The target is a BrnT family toxin from Pseudomonadota, the toxin half of a bacterial toxin–antitoxin pair. The binder is an antibody Fv, numbered sequentially along each chain.

Target sequence: MRIESDPEKESTNKRKHGLDFSFAALVFTDPLAVTVYDRHENGEDRWHTFGEVGGYLILVVHTYPDPKVDDWVRVIGLREATPHERKRYEEGSFD

Starting design: VH: EVQLVQSGAEVKKPGESLKISCKGSGYYSIYDMDGWVRQMPGKGLEWMGIINLEFSIARYSPSFQGQVTISADKSISTAYLQWSSLKASDTAMYYCARSLSVLRPFEFWGQGTLVTVSS VL: DIQMTQSPSSLSASVGDRVTITCRASQSVSNGLNWYQQKPGKAPKLLIYAADRLESGVPSRFSGSGSGTDFTLTISSLQPEDFATYYCQQDSGRRLTFGQGTKVEVK

A model of the two together, with the target as the first chain:
């Protein structure tokens, strides 16, 4: 698996949410992490991956630099999931 | 490429303990996942649980939670499936399968371990 | 829990036939749907992942389609080595659930 980051987004995210993009790697170590499509923006598809890290549910906002390589992701945002997102994660459904 | 070798067939009596293994031959990463799948005689595939090998983070199917223990030894790229007290209903083929990350499918499969539990 | 239901449970076919197997999820799994082939006495083999992506080394006569709840595996021209049991499996939710399987038998 290959994880890269957007340097400008990394700085903004740390100021806004207090979370370092290095936590994204740990999200992808959750064996039951859930990936859902978010939206198409500026010629790119955005995805959400939810995973537990130390009892906290973390959301990674990412893209796929090459859509043919499904385990190569570029991280553009990282935050704690909301209570509603936690409930959906625990139910195993994100429609 | 990645090759999974499972421990040999087991013939056990009810109440006995058992630990079976799945050893990978290739390079591992912190993202490697090992899943366990049961196939009862003449039946389909049932997912039992999955573990991240590096951190030993295990998750279980509700049907198997509390019934088995999944563990790993990352130093030898090996995952384990363990029963503390076998039942006759545990008679089945047990497969391990490995994915290179949570975003990948189960690409690599072991040959299976036949477990027979009878009095 | 996400239930995966395959149709049909079994079918009889001849070499050269077009074979279609369906898989229905009880709730959306997006594109998190894989297809496996299993021959008697052997481990399952991955054929299709992410609904429509062909695994390396799998013949191009195999194809997958669908998204959300309804998925299809197609074998465009059945070969003698394709008589096997086929399983769908979802990996989108917190459970990695298999369908009950579809046995493809010689007619």
């Amino acid at each position: 698996m290959r994880i890269e980051s957007d340097p400008e987004k990394e700085s903004t995210n740390k100021r806004k949410h207090g979370l370092d993009f290095s936590f994204a790697a740990l999200v992808f170590t959750d064996p039951l992490a859930v990936t859902v499509y978010d939206r198409h923006e500026n010629g790119e598809d955005r995805w959400h991956t939810f995973g537990e890290v130390g009892g906290y549910l973390i959301l990674v906002v990412h893209t796929y630099p090459d859509p043919k390589v499904d385990d190569w992701v570029r991280v553009i945002g990282l935050r704690e999931a909301t209570p509603h997102e936690r409930k959906r994660y625990e139910e195993g459904s994100f429609d | 490429e990645v090759q999974l070798v499972q421990s040999g067939a087991e013939v056990k009596k009810p109440g006995e303990s058992l630990k079976i293994s799945c050893k990978g031959s290739g390079y591992y990463s912190i993202y490697d996942m090992d899943g366990w799948v049961r196939q009862m005689p003449g039946k389909g595939l049932e997912w039992m649980g999955i573990i991240n090998l590096e951190f030993s983070i295990a998750r279980y199917s509700p049907s198997f939670q509390g019934q088995v223990t999944i563990s790993a030894d990352k130093s030898i790229s090996t995952a384990y499936l363990q029963w503390s007290s076998l039942k006759a209903s545990d008679t089945a083929m047990y497969y391990c399968a490995r994915s290179l990350s949570v975003l990948r499918p189960f690409e690599f499969w072991g040959q299976g371990t036949l477990v027979t539990v009878s009095s | 829990d996400i239930q995966m239901t395959q149709s049909p449970s079994s079918l009889s076919a001849s070499v050269g036939d077009r074979v279609t197997i369906t898989c229905r999820a009880s709730q959306s799994v997006s594109n998190g749907l894989n297809w496996y082939q299993q021959k008697p006495g052997k481990a399952p083999k991955l054929l299709i992942y992410a609904a429509d992506r062909l695994e390396s080394g799998v013949p191009s006569r195999f194809s997958g389609s669908g998204s959300g709840t309804d998925f299809t595996l197609t074998i465009s021209s059945l070969q003698p080595e394709d008589f096997a049991t086929y399983y769908c499996q979802q990996d989108s939710g917190r459970r990695l659930t298999f369908g009950q399987g579809t046995k493809v038998e010689v007619k």

The site spans helical, strand and loop residues. At the start, the heavy chain covers the target's N-terminus and the stretch from A25 to A33, while light R94 reaches target L32, Y89 and E90. All structures and binding effects described here are computed rather than measured.

## Round 1: heavy 33, light 92

Heavy M33F replaces a methionine lying against target T29 and P31, and light S92G removes a side chain that grazes target V34. Together they are predicted to impair binding, so the starting design remains the running best. Both new residues keep the old contacts, while heavy Y31 loses target I3 and gains a hydrogen bond to the target A25 backbone. These shifts do not clearly explain the result.

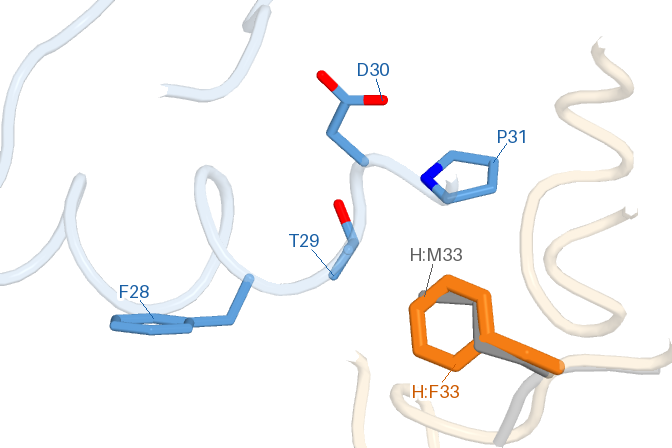
Heavy M33F beside target T29 and P31, with the old side chain gray, the new one orange and target residues blue. Throughout, dashed lines are the polar contacts of just the one model drawn; the discussion ignores those that don't recur across predictions.

## Round 2: heavy 105, light 93 and 94

Heavy P105K accompanies light G93S/R94K. The proline has no stable contact, the glycine brushes target G92, and the arginine rests on target L32, Y89 and E90. Binding is predicted to improve, and all three mutations are carried forward. The pose shifts: heavy K105 forms a salt bridge with target D70, light K94 adds one with target E90, and light S93 hydrogen-bonds to the target G92 backbone. Better charge pairing plausibly helps, although no mutation is isolated.

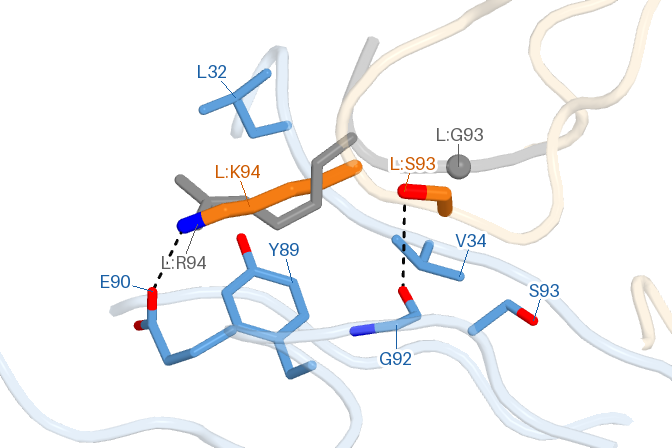
Light G93S/R94K near target L32, Y89, E90 and G92.

## Round 3: heavy 29 and 59, light 28

Heavy S29I/R59S is combined with light S28A. Heavy S29 skims target M1, heavy R59 covers target P31 and L32, and light S28 contacts target S93 and D95. The combination is predicted to impair binding and is discarded. Heavy I29 now packs against target M1, but the shorter residues give up target P31 and D95, and heavy N52 loses its hydrogen bond to the target T29 backbone. The losses apparently outweigh the gain.

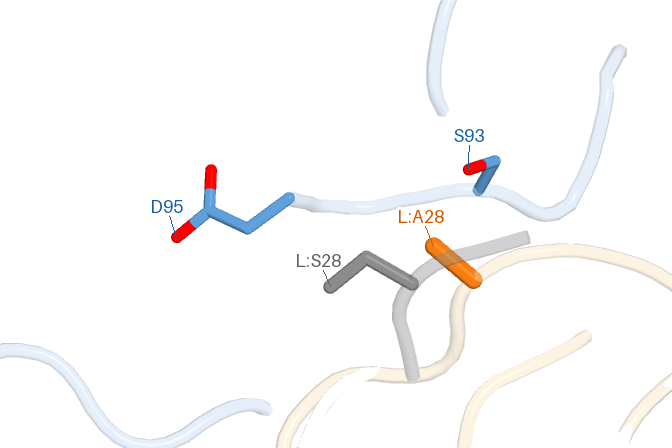
Light S28A with target S93 and D95.

## Round 4: light 95

Light R95Y replaces an arginine that only just reaches target E90. This single mutation is predicted to improve binding and joins the running best. The tyrosine settles against target L32, while light S93 loses its hydrogen bond. An aromatic ring covering a leucine is probably worth more here than a charge with no close partner.

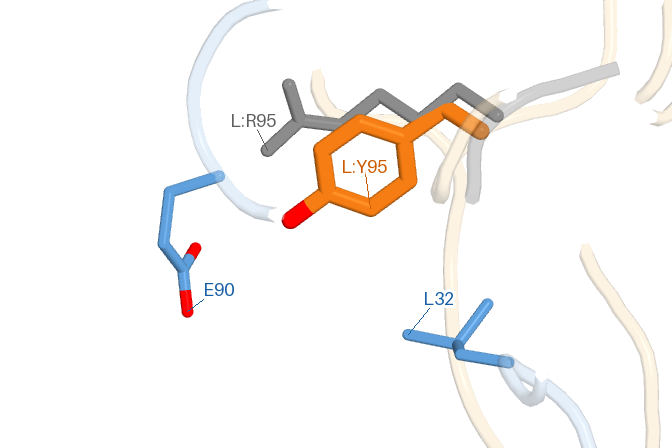
Light R95Y with target L32 and E90.

## Round 5: heavy 104, light 93

Heavy R104W alters an arginine hydrogen-bonded to the target A33 backbone, and light S93N a serine loosely touching target V34 and G92. The pair is predicted to impair binding severely and is dropped. No reliable pose emerges, so new contacts cannot be assigned. A rigid indole may be unable to replace the arginine's flexible reach to the backbone, but the asparagine could also contribute.

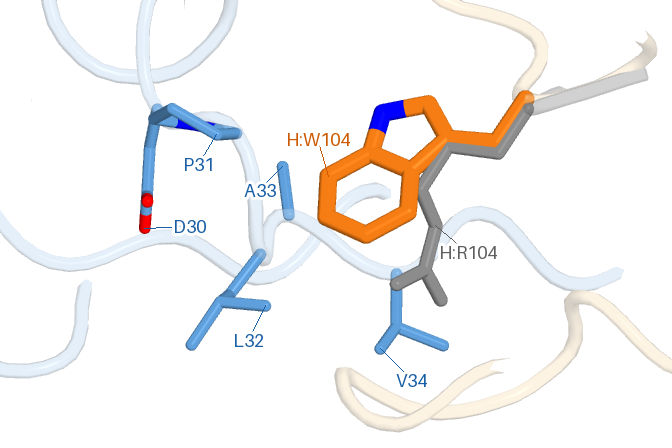
Heavy R104W, laid onto the earlier pose, beside target D30 to V34.

## Round 6: heavy 57

Heavy I57V shortens a side chain resting on target P31. Predicted binding is essentially unchanged, and the running best keeps isoleucine. Valine still reaches the proline, suggesting that this nonpolar contact does not need the extra carbon.

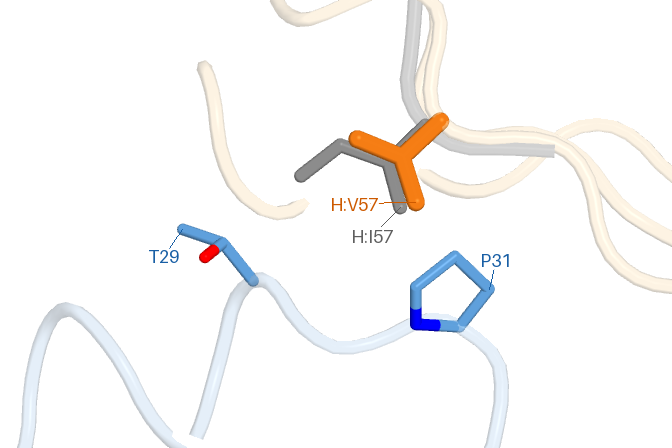
Heavy I57V with target T29 and P31.

## Round 7: heavy 100, light 30 and 92

Heavy L100F comes with light S30H/S92T. The leucine grazes target D71, light S30 has no lasting contact, and light S92 brushes target V34, V36, S93 and F94. These mutations are predicted to impair binding greatly, and none is kept. The phenylalanine finds no stable partner, the other two make only marginal contacts, and heavy V102 and L103 both lose their packing against target T35. The added bulk may displace CDR-H3 from this strand.

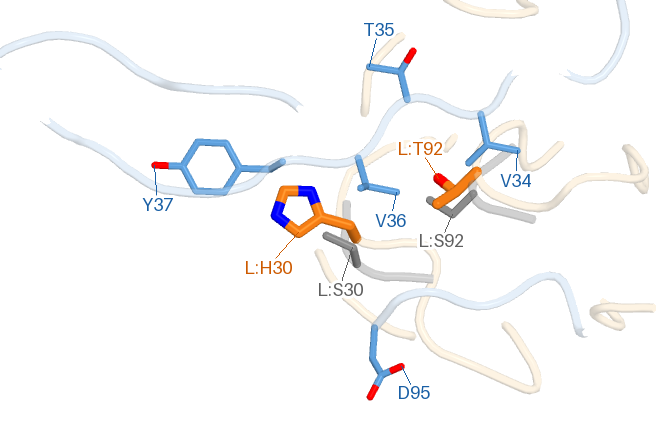
Light S30H/S92T near target V34 to Y37 and D95.

## Round 8: heavy 50, light 94

Heavy I50Y changes a residue in contact with target P31. Light K94W changes the lysine that lies along target L32 and Y89 and pairs with target E90. The variant is rejected because it is predicted to impair binding sharply. It cannot be placed on the target with confidence. Tryptophan cannot form the salt bridge, and either large ring might crowd the target's P31–L32 loop.

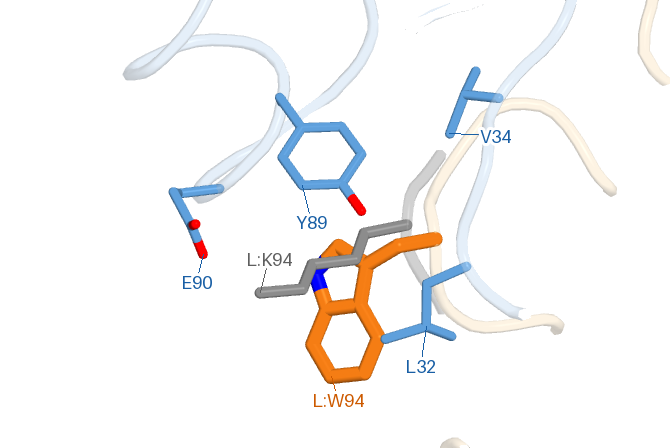
Light K94W, laid onto the earlier pose, with target L32, Y89 and E90.

## Round 9: heavy 33, light 93

Heavy M33T is paired with light S93Y. The methionine spans target T29, D30 and P31, while the serine lightly touches target V34 and G92. Binding is predicted to be impaired, leaving the running best as it stands. Threonine reaches only target P31, and although the tyrosine packs against target G92, light Y95 loses target L32. Thinner coverage of the target loop is a likely cause.

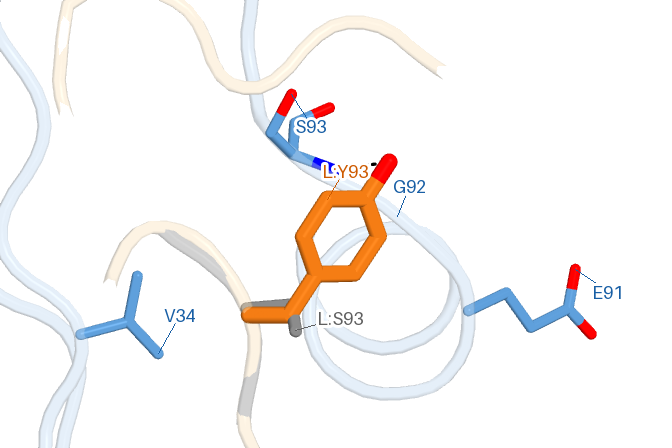
Light S93Y near target V34, G92 and S93.

## Round 10: heavy 55 and 57

Heavy F55S/I57L changes two CDR-H2 residues that sit on target T29 and P31, respectively. It is predicted to impair binding and is set aside. Leucine preserves the proline contact, but serine makes no stable contact, and heavy N52 loses its hydrogen bond to target T29. Removing the ring probably leaves that threonine poorly covered, which new contacts elsewhere do not offset.

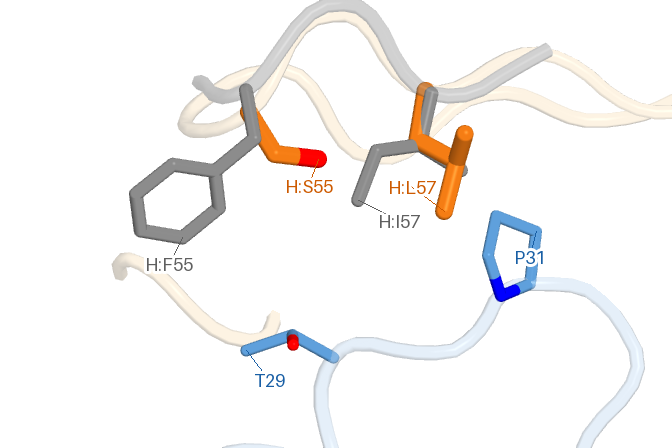
Heavy F55S/I57L with target T29 and P31.

## Round 11: heavy 33, light 91

Heavy M33F returns, now with light D91T. The methionine covers target T29 to P31, and the aspartate grazes target V34. The pair is predicted to improve binding, and both mutations enter the running best. Phenylalanine keeps the methionine's contacts, threonine brushes target V34 and T35, and heavy V102 gains target A33 and T49 while leaving M1. Removing a charge beside a nonpolar residue may help. Since heavy M33F also appears in the unfavorable round 1, with another partner and background, its own contribution is unresolved.

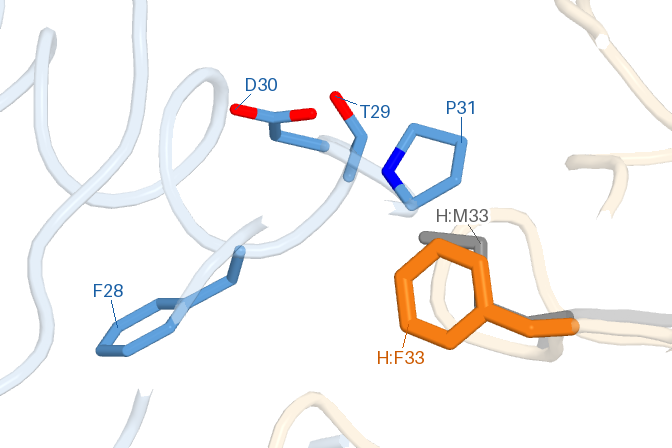
Heavy M33F against target F28 to P31.

## Round 12: heavy 33 and 59, light 93

Heavy F33Q/R59S is joined by light S93Y. The phenylalanine covers target T29 to P31, the arginine touches target L32, and the serine hydrogen-bonds to the target G92 backbone. The set is predicted to impair binding substantially and is not retained. Glutamine bonds to the target T29 backbone but packs only against P31, heavy S59 keeps target L32, and tyrosine trades the serine's bond for packing on target R88 and G92. As in round 9, a polar residue at heavy 33 covers less of the loop, though both variants also carry light S93Y.

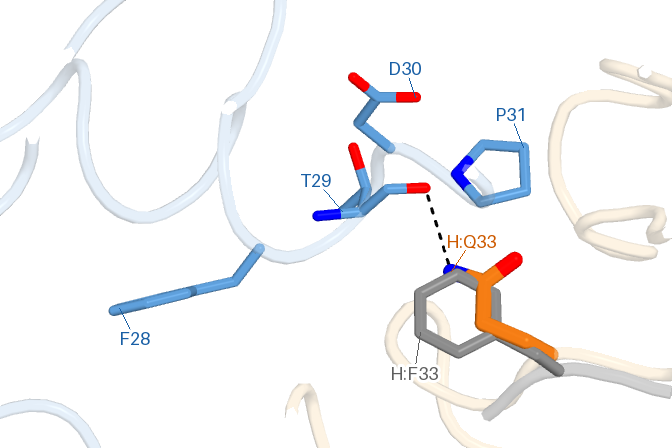
Heavy F33Q against target F28 to P31.

## Round 13: heavy 102, light 29 and 92

Heavy V102P accompanies light V29I/S92G. Heavy V102 sits among target F28, A33 and T49, with a backbone hydrogen bond to target T35. Light V29 skims target S93 and F94, and light S92 shares a backbone hydrogen bond with target F94. Predicted binding hardly moves, so the running best stands. Proline, which lacks an amide hydrogen, loses the bond and packs on target M1 and F28, while both light residues make only glancing contacts. New light-chain contacts with target W47 and E91 may compensate.

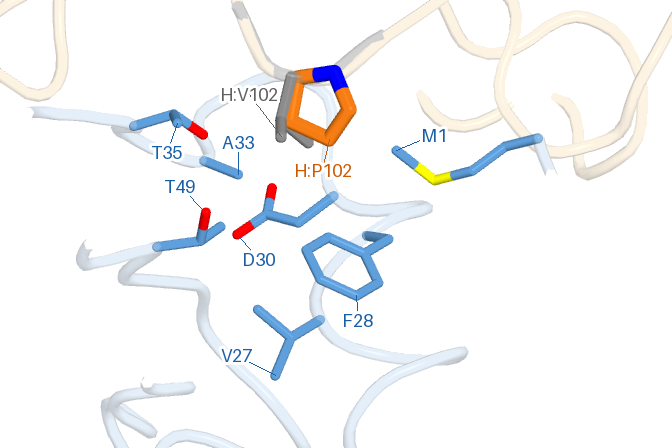
Heavy V102P near target M1, F28, A33, T35 and T49.

## Round 14: heavy 33 and 52

Heavy F33V/N52Y replaces the ring over target T29 to P31 and the asparagine bonded to the target T29 backbone. The change is predicted to impair binding drastically and goes no further. No dependable pose is obtained. Valine may be too short to cover the loop, and tyrosine too long to reproduce the hydrogen bond, but their effects cannot be separated.

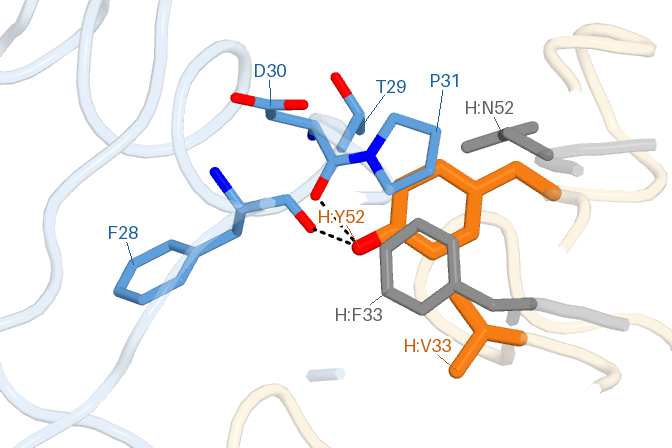
Heavy F33V/N52Y beside target F28 to P31.

## Round 15: heavy 101 and 105, light 92

Heavy S101N/K105P is tested with light S92G. Heavy S101 brushes target M1 and D70, heavy K105 pairs with target D70, and light S92 bonds to the target F94 backbone. Together the mutations are predicted to impair binding, and they are discarded. Asparagine packs on target M1, proline has no stable contact, and glycine loses the bond. Heavy R104 takes over the salt bridge but releases target A33, and heavy V102 loses target T35 and T49. The lysine may therefore help keep its neighbors in place.

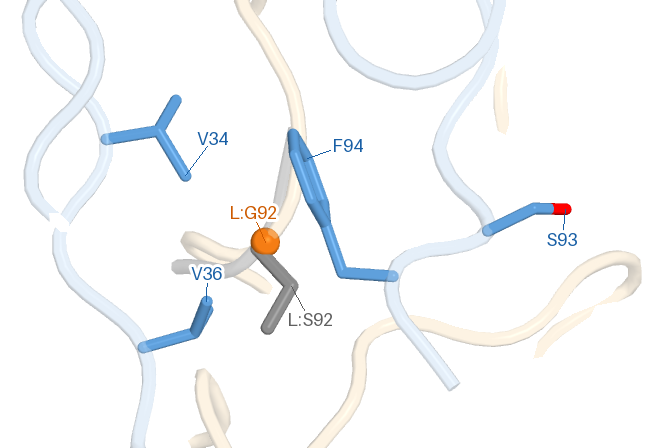
Light S92G with target V34, V36, S93 and F94.

## Round 16: heavy 102 and 103

Heavy V102P/L103I changes the valine contacting target F28, A33, T35 and T49, and the leucine lying on target T35 and D70. This pair is predicted to impair binding, so both original residues stay. Proline again touches target M1 and F28, and isoleucine retains only target D70. Because proline is tolerated in round 13, the cost may come from both residues leaving target T35, or from the absence of that round's light-chain mutations.

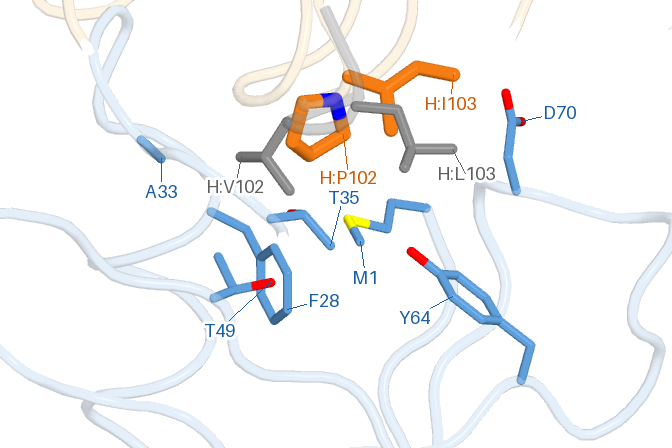
Heavy V102P/L103I near target M1, F28, T35 and D70.

## Round 17: light 30

Light S30R lengthens a residue that touches target D95. It has no appreciable predicted effect on binding and is not adopted. Arginine packs against target V36 and F94 and hydrogen-bonds to the backbones of target Y37 and F94. However, the target D95 contact and the backbone bond of light S92 disappear, so gains and losses may cancel.

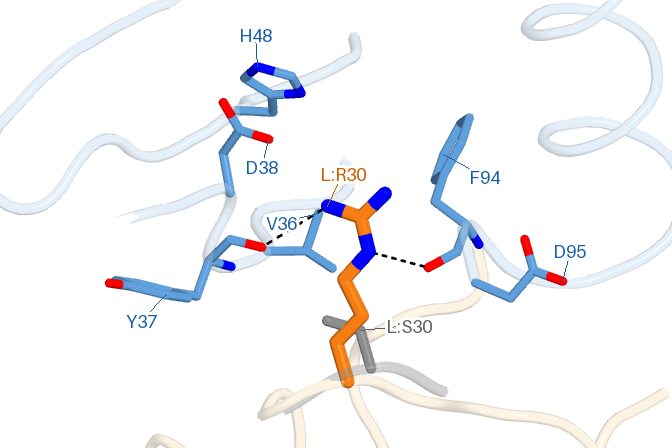
Light S30R near target V36, Y37, F94 and D95.

## Round 18: heavy 102

Heavy V102T adds a hydroxyl to the position that contacts target F28, A33 and T49 and bonds through its backbone to target T35. Binding is predicted to stay about level, and valine is retained. Threonine keeps target F28 and A33 and hydrogen-bonds to target T35, though it loses T49. Its similar branched shape probably explains the tolerance.

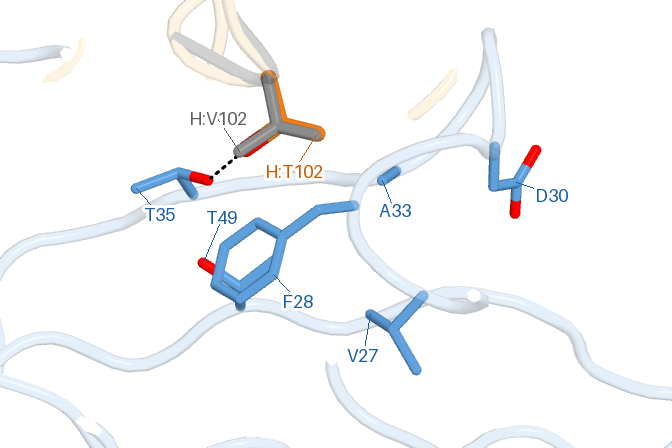
Heavy V102T with target F28, A33, T35 and T49.

## What the target asks of a binder

The best design overall comes from round 11 and carries heavy M33F/P105K and light D91T/G93S/R94K/R95Y. Its modelled interface is confident, and it is predicted to bind far better than the starting design.

Final design: VH: EVQLVQSGAEVKKPGESLKISCKGSGYYSIYDFDGWVRQMPGKGLEWMGIINLEFSIARYSPSFQGQVTISADKSISTAYLQWSSLKASDTAMYYCARSLSVLRKFEFWGQGTLVTVSS VL: DIQMTQSPSSLSASVGDRVTITCRASQSVSNGLNWYQQKPGKAPKLLIYAADRLESGVPSRFSGSGSGTDFTLTISSLQPEDFATYYCQQTSSKYLTFGQGTKVEVK

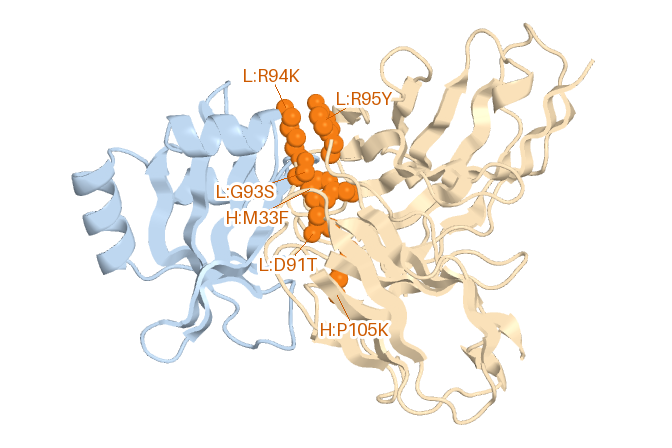
The final complex, with the target pale blue, the binder pale orange and side chains that differ from the start as orange spheres.

The predictions favor broad, largely nonpolar coverage of target T29 to L32. That means phenylalanine or methionine at heavy 33, a ring at heavy 55, isoleucine at heavy 50, isoleucine or valine at heavy 57, and an asparagine at heavy 52 to bond to the backbone. Tyrosine at light 95, against target L32, is the only gain traced to a single mutation. Heavy Y31, never varied, extends the coverage to the target's N-terminus.

Around this patch, the favored design places lysines at heavy 105 and light 94, opposite target D70 and E90. CDR-H3 meets target A33 and T35 with a compact valine or threonine at heavy 102, leucine at 103 and arginine at 104. Neutral threonine at light 91 and serines at light 92 and 93 complete the site, the serines bonding to the backbone of the target's C-terminal tail.

The predictions argue against small or polar residues at heavy 33 and 55, and against large rings at heavy 50, 52, 100 and 104 or light 93 and 94, although each was tested only alongside other mutations. Extra contacts, such as those of arginine at light 30, bring no predicted benefit when they displace existing ones.